# Fitting a helical minibinder to ribonuclease VapC

How does a small protein grip a surface where oily and charged side chains sit side by side? Burying the hydrocarbon is favorable, but any charge stripped of its water needs a new partner. That was the problem at this site on an archaeal ribonuclease, VapC, and the starting material was a minibinder of 79 residues. Every structure and binding effect here came from prediction, not from experiment.

The target sequence: MIVVDASALVKYILHEEGWDRVAFYIREMRPLYSVDHVVKEVGNALWKHSLKKVVDTTTVLKLFQAFLRLIETEVIVVEPEIKYVQSALEIALQEGITLYDALYIAQAQRLGAPMITSDRKQAEVATRLGIHVHLIA

The starting binder sequence: SPDWSARQLYDALSRAVEDGADPEDILDLADRLIAALDAGDYGEDGFTPEQVPTVKLFVADVIILADVAAALQRRRARQ

Structure prediction before any mutation:
């Protein structure tokens, strides 16, 4: 069981450096968990990559559809953000991070699970809160 | 398994996807193609450095869908 945030998923989807570390968890059929907000974050990150001309529009749509299949088939299990949002708000206020970033940390705390992220600030906050973090550099 | 070039791996992967090969075989070819591209084994067999990012994104789409299919096969095998 491991919590994955949008930053790590984007690396996997776009085959950026470190994508294979995320793929390891997907391929070993470990329960990957996230909050349903991740769908919008991944979509927005892919859209931003198309604006920078890193990825063309056709490729963005194909990659996003492939990402949705990971959720549809429960390779990634998304939970309703409402389950974690109060704990996430407390973390966000305490640590000075966004509520959206704190959702993943709140989920990891409740599940007693490690976390995978490519965001250094996220990793620092999660570590301070006693979460085992796999930082994808 | 011989040391196939990036072009040979690309052609084999494209054929495997088109033929609906087993997802694990598709993943093996895709992973080997990415490794060849990362090692720089591409310029003499038909990929320019400018083409490498596009080829990697094609492979990314293939890998995601093969990972889904392989996961579903493992779930059925456990039942």
């Amino acid at each position: 069981m491991i919590v994955v945030d949008a930053s790590a998923l984007v690396k996997y989807i776009l085959h950026e450096e470190g994508w294979d570390r995320v793929a390891f968890y997907i391929r070993e059929m470990r329960p990957l968990y996230s909050v349903d907000h991740v769908v919008k974050e991944v979509g927005n990150a892919l859209w931003k990559h198309s604006l920078k001309k890193v990825v063309d529009t056709t490729t963005v749509l194909k990659l996003f559809q492939a990402f949705l299949r990971l959720i549809e088939t429960e390779v990634i299990v998304v939970e309703p953000e409402i389950k974690y949002v109060q704990s996430a708000l407390e973390i966000a206020l305490q640590e000075g991070i966004t509520l959206y970033d704190a959702l993943y940390i709140a989920q990891a705390q409740r599940l007693g699970a490690p976390m995978i992220t490519s965001d250094r600030k996220q990793a620092e906050v999660a570590t301070r809160l006693g979460i085992h973090v796999h930082l994808i550099a | 398994s011989p040391d196939w070039s990036a072009r040979q791996l690309y052609d084999a992967l494209s054929r495997a996807v088109e033929d609906g090969a087993d997802p694990e075989d598709i993943l093996d070819l895709a992973d080997r193609l990415i490794a060849a591209l990362d090692a720089g084994d591409y310029g003499e067999d038909g990929f320019t450095p400018e083409q490498v990012p596009t080829v990697k994104l094609f492979v990314a789409d293939v890998i995601i869908l093969a990972d889904v299919a392989a996961a579903l096969q493992r779930r059925r095998a456990r039942q």

In the starting model, the binder's third helix lay across a largely helical face of the target, with its second helix touching at the edge. Each candidate added one or two mutations to the best design so far, which we will call the baseline, and was compared with it.

## The third helix and its flank

The first candidate paired L57->I with L72->Y, far apart on the binder's third helix. L57 had rested against target V55 and T59, and L72 against target T73. Introducing the pair was predicted to lower binding. No reliable placement of the binder emerged, so the contacts could not tell us whether the altered branching, the added ring or both were responsible.

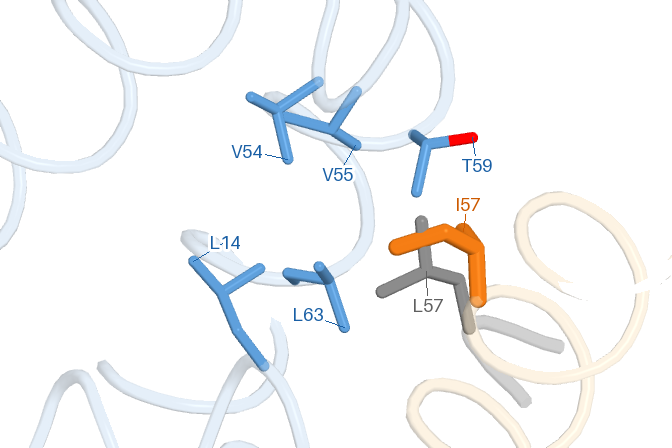
The L57->I mutation, with the old side chain gray, the new one orange, and target residues including V55, T59 and L63 blue. In every panel, a dashed line is a polar contact in that particular model; only those that persist from model to model count as bonds in the text.

On the binder's second helix, L27->D put a carboxylate in place of a leucine that had only grazed target R27. Were the binder to take on this mutation, the expected result would be a loss of binding. The modelled complex became uncertain. An acid near an arginine looked reasonable, but aspartate is a poor helix former, and the leucine may have supported the binder's own fold.

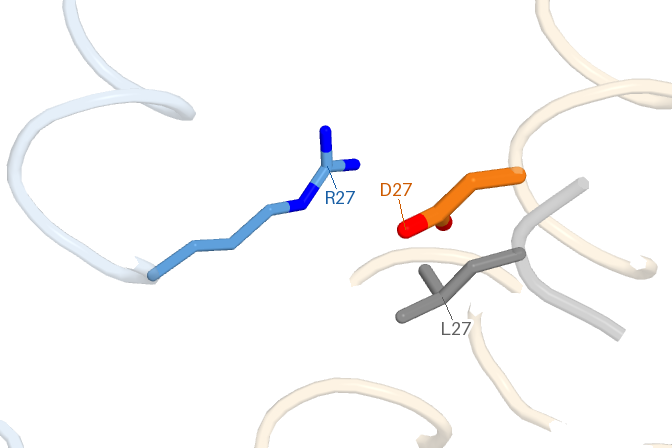
Binder L27->D beside target R27.

Next came A60->M with I63->L, both on the third helix. The two original residues had touched target H15, and I63 had also reached target W19. The predicted call was reduced binding. Without a dependable structure, neither mutation could be singled out, and the starting design remained the baseline.

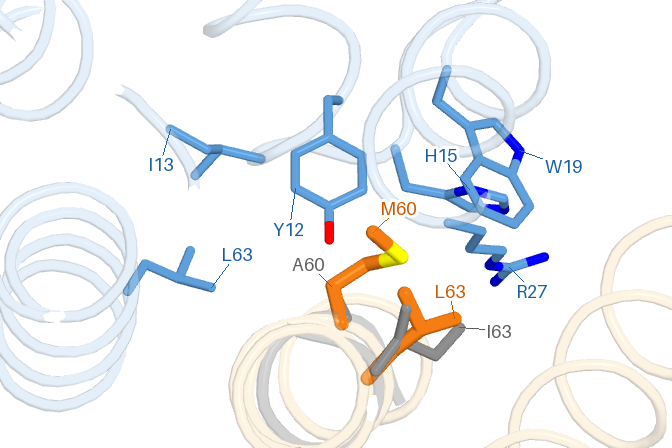
Binder A60->M and I63->L, with target residues including H15 and W19.

Further along that helix, A71->V enlarged an alanine that had leaned on target M29. The binder with this valine was a far stronger predicted hit and became the baseline. V71 now met target V75, suggesting that its extra methyl groups filled a small hydrophobic gap. The gain came even though binder D31 lost its salt bridge to target R27.

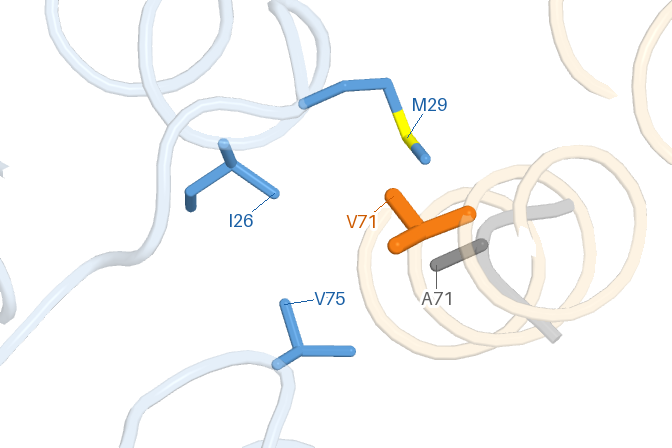
Binder A71->V among target I26, M29 and V75.

## The tryptophan edge and the central face

In this baseline, D31 on the binder's second helix only brushed target W19, and D31->F placed an aromatic ring there. The variant's computed affinity fell steeply. We might have imagined the two rings stacking, but the model gave no trustworthy arrangement, leaving the loss unexplained by contacts.

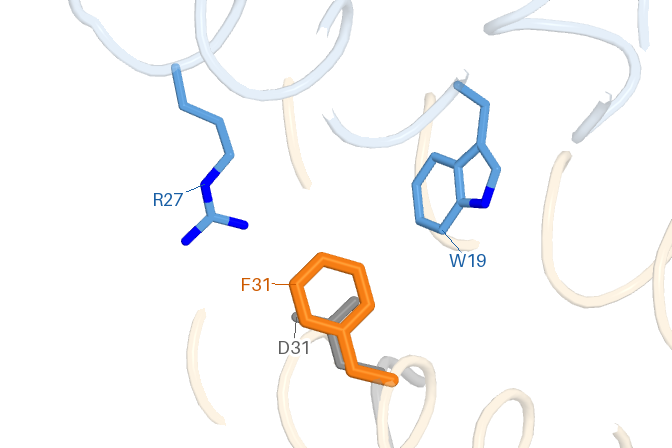
Binder D31->F near target W19 and R27.

Another candidate combined A60->L and R75->K on the third helix. A60 had sat against target H15, while R75 had touched target M29 and hydrogen-bonded to the backbone of target E74. The predicted effect was much weaker binding, and the binder's position became unclear. Lysine may have been a poor substitute for arginine's broad hydrogen-bonding group, though the leucine could equally have been the cause.

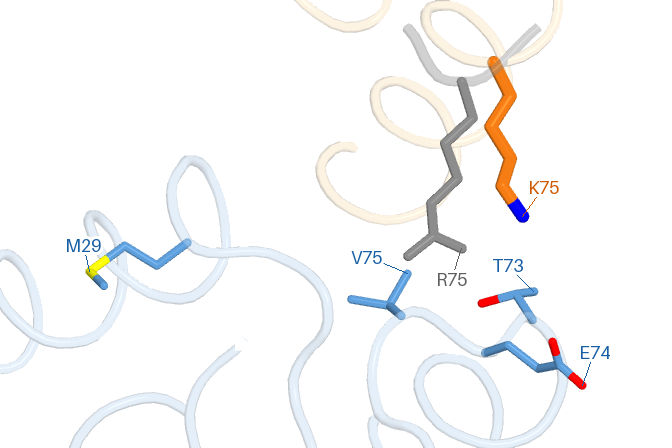
The R75->K mutation of this pair, with target M29, T73, E74 and V75.

In the middle of the third helix, L65->P replaced a leucine lying against target A66 and R69. Introducing proline lowered the modelled binding. P65 held no lasting contact with the target, although binder D31 regained its salt bridge to target R27 and binder D61 reached target K62. Proline lacks the backbone hydrogen that a helix uses, so it probably strained the helix as well as giving up the leucine's packing.

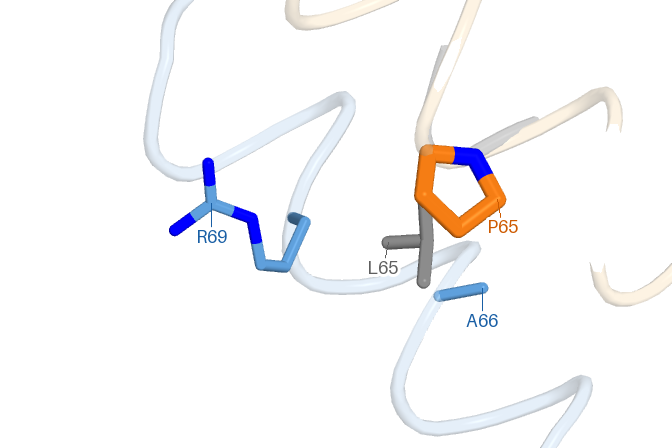
Binder L65->P opposite target A66 and R69.

Back on the second helix, D31->L changed the aspartate that skimmed target W19. Were the binder to adopt it, the prediction was a loss of binding. L31 did settle against the tryptophan, so an added contact was not enough. Since phenylalanine had also lost ground here, this edge position seemed better served by a small, charged residue comfortable in water.

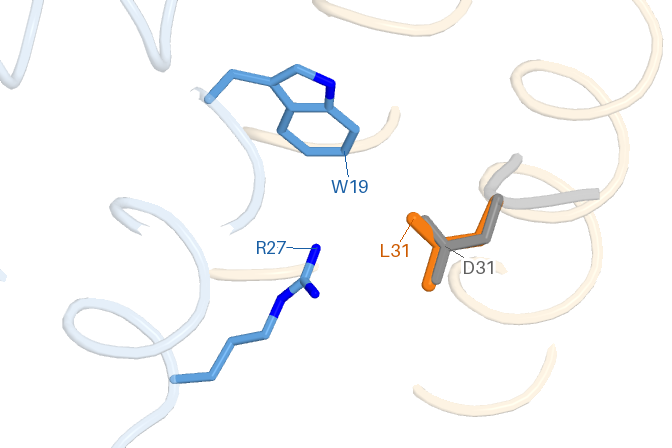
Binder D31->L with target W19 and R27.

Then came V68->Y together with R78->D, both on the third helix. V68 had nestled among target R69, L70 and T73, and R78 had lain against target M29. The predicted call was sharply reduced binding, with no convincing bound arrangement. Tyrosine may have crowded a space suited to valine, or aspartate may have been too short to reach the methionine, but the pair did not separate those possibilities.

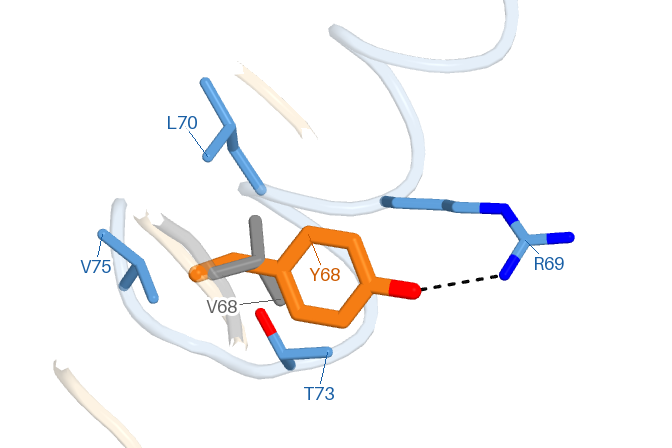
The V68->Y mutation of this pair, with target R69, L70, T73 and V75.

## Around the target's histidine and arginine

A60->Y put a large aromatic side chain on the third helix, where alanine had touched target H15. The binder with this tyrosine was a far stronger hit in the prediction, and it became the baseline, carrying V71 along.

Y60 lay against both L14 and H15 of the target, and its surroundings shifted. Binder T54 gained a hydrogen bond to the backbone of target D56 and a contact with target T59, while binder D61 met target K62. Binder I34, L57 and I63 let go of target H15, T59 and W19, respectively. The flat ring probably covered surface that alanine had left open. Size alone at position 60 was therefore an unlikely explanation for the earlier pairs containing methionine or leucine.

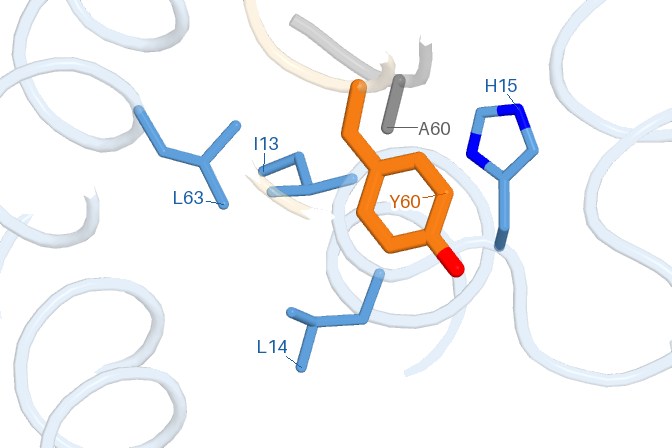
Binder A60->Y with target I13, L14, H15 and L63.

D67->Y brought tyrosine to a position two turns further on. D67 had hydrogen-bonded to target Y12 and lain against target R27, forming a salt bridge with it. This variant's predicted affinity dropped far below the baseline's, and its placement was unreliable. The likely cost was the loss of a charged partner for the arginine, perhaps compounded by the ring's bulk.

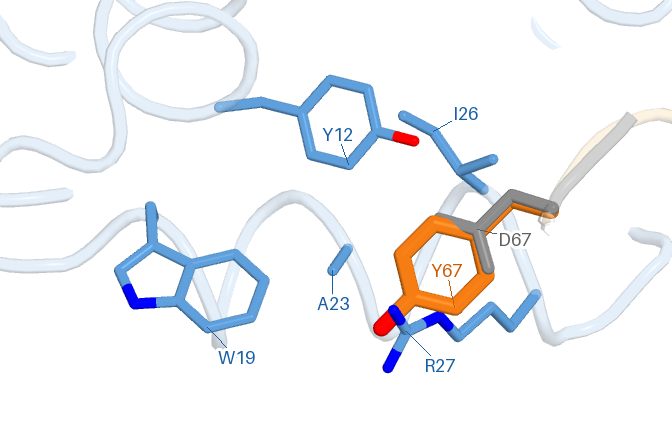
Binder D67->Y laid onto the earlier design's pose, with target residues including Y12, I26 and R27.

The next candidate joined F58->Q with A70->L, again on the third helix. F58 had made only glancing contact with target T59, and A70 had no consistent partner. The expected effect was stronger binding, and both mutations entered the baseline. Q58 now rested on target T59 and the binder's new L70 on target R27, while binder D61 and V71 lost contact with target K62 and M29, respectively. Leucine can pack along an arginine's hydrocarbon stem, and glutamine suits a partly polar neighbor, so either or both may have helped.

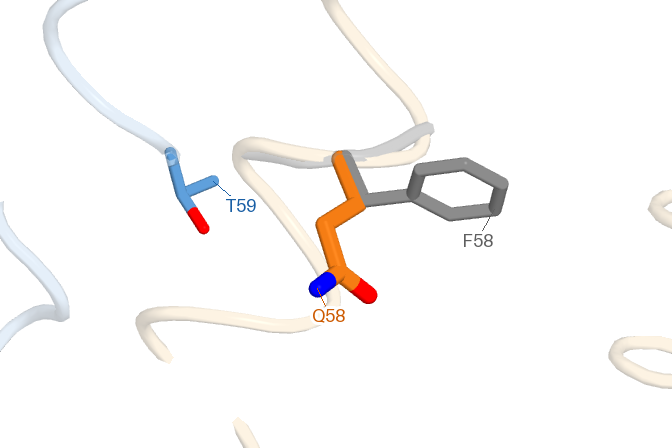
The F58->Q mutation of this pair beside target T59.

D67->E lengthened by one carbon the binder acid that had engaged target Y12 and R27. Introducing it was predicted to lower binding greatly. Yet E67 kept both the hydrogen bond and the salt bridge. Elsewhere, binder T54 lost its bond to the backbone of target D56, binder L57 traded target H49 and L63 for T59, and binder V71 picked up target I26 and M29. One reading was that accommodating the longer acid shifted the helix, at a cost several turns away.

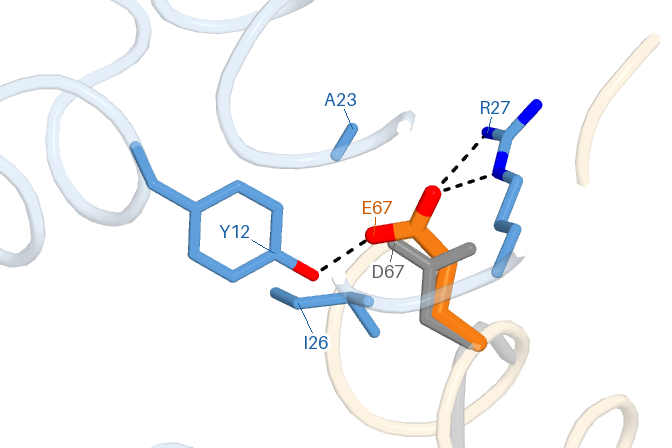
Binder D67->E with target Y12, A23, I26 and R27.

## The rim of the interface

I63->M offered a longer, more flexible side chain on the third helix, where isoleucine had touched target H15. Were the binder to take it on, the computed result would be about the same binding, so the baseline stood. M63 kept the histidine contact and also reached target W19. The cost of ordering a flexible chain may have offset that extra packing.

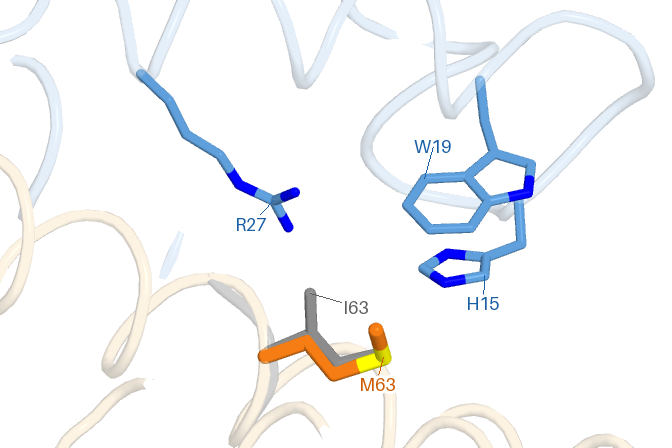
Binder I63->M with target H15, W19 and R27.

Nearby, D61->Y exchanged an acid resting on target L63 for an aromatic ring. The predicted call was essentially no change in binding, and the mutation was not kept. Y61 spread across target K62, L63 and A66, but binder L57 lost its hold on that same L63. The ring may simply have redistributed the packing.

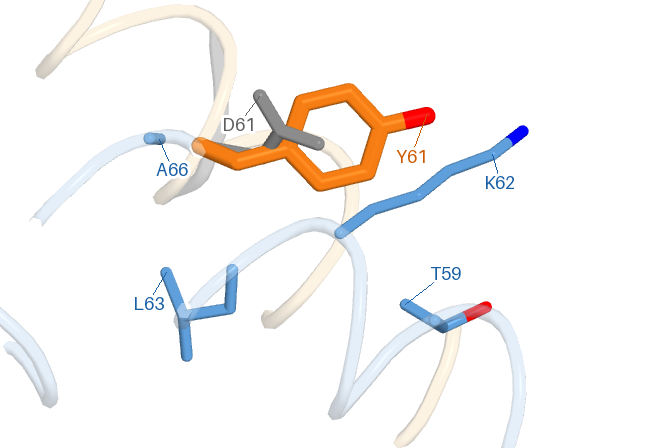
Binder D61->Y with target T59, K62, L63 and A66.

On the second helix, L27->I reshaped the leucine that had scarcely reached target R27. The binder with isoleucine was a comparable predicted hit, leaving the baseline in place. I27 made fuller contact with the arginine, to no evident benefit. Set beside the earlier aspartate, this suggested that hydrophobic character mattered more here than exact shape.

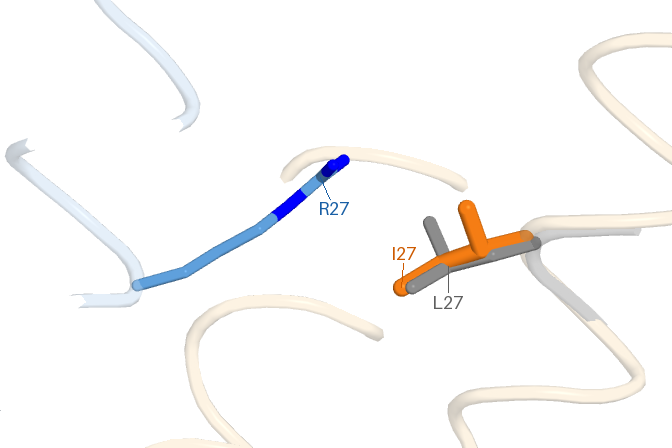
Binder L27->I next to target R27.

I34->F and R78->F placed phenylalanines on the second and third helices. I34 no longer had a regular target partner, while R78 had lain along target M29. The variant's modelled affinity decreased relative to the baseline.

F34 reached target H15, and F78 stayed on target M29. Binder L57 exchanged target H49 for L14, and binder Y60 gained packing and a backbone hydrogen bond at target Y12. However, binder T54 lost its links to target D56 and T59. As with glutamate at position 67, that end of the helix may have loosened, though neither phenylalanine could be blamed alone.

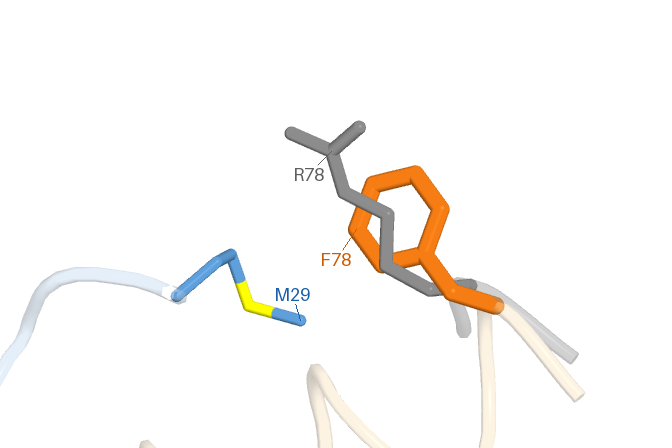
The R78->F mutation of this pair beside target M29.

## The whole binding face

The best design carried A71->V, A60->Y, F58->Q and A70->L. It was predicted to bind far better than the start, with a confidently modelled interface.

Its sequence: SPDWSARQLYDALSRAVEDGADPEDILDLADRLIAALDAGDYGEDGFTPEQVPTVKLQVYDVIILADVALVLQRRRARQ

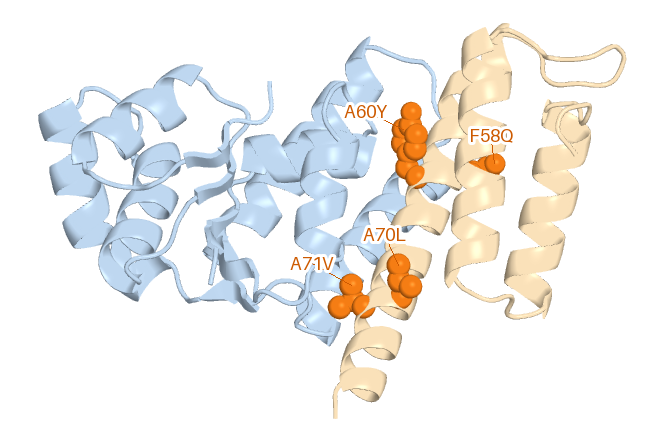
The whole final complex, with the target pale blue, the binder pale orange, and side chains that differ from the start as orange spheres.

So what did this target want? The predictions favored one continuous helix, with binder L57, I64, L65, V68 and L72 supplying hydrophobic packing. The clearest gains came from a flat tyrosine at position 60, against target L14 and H15, and a compact valine at 71, against target V75. Glutamine at 58 and leucine at 70 were favored as a pair.

Polar contacts framed that packing. Binder position 67 favored aspartate for target Y12 and R27, and even glutamate was a poor replacement. Binder T54, R74 and R75 hydrogen-bonded to the target's backbone toward the two ends of the helix.

The predictions argued against proline at binder position 65, an acid at 27 and hydrophobic replacements at 31. A bulky residue at 68 was also suspect, though it was tested only in a pair. Extra contacts around the rim brought no predicted gain by themselves, so the favored approach was to fill open spaces while preserving the seating of the helix.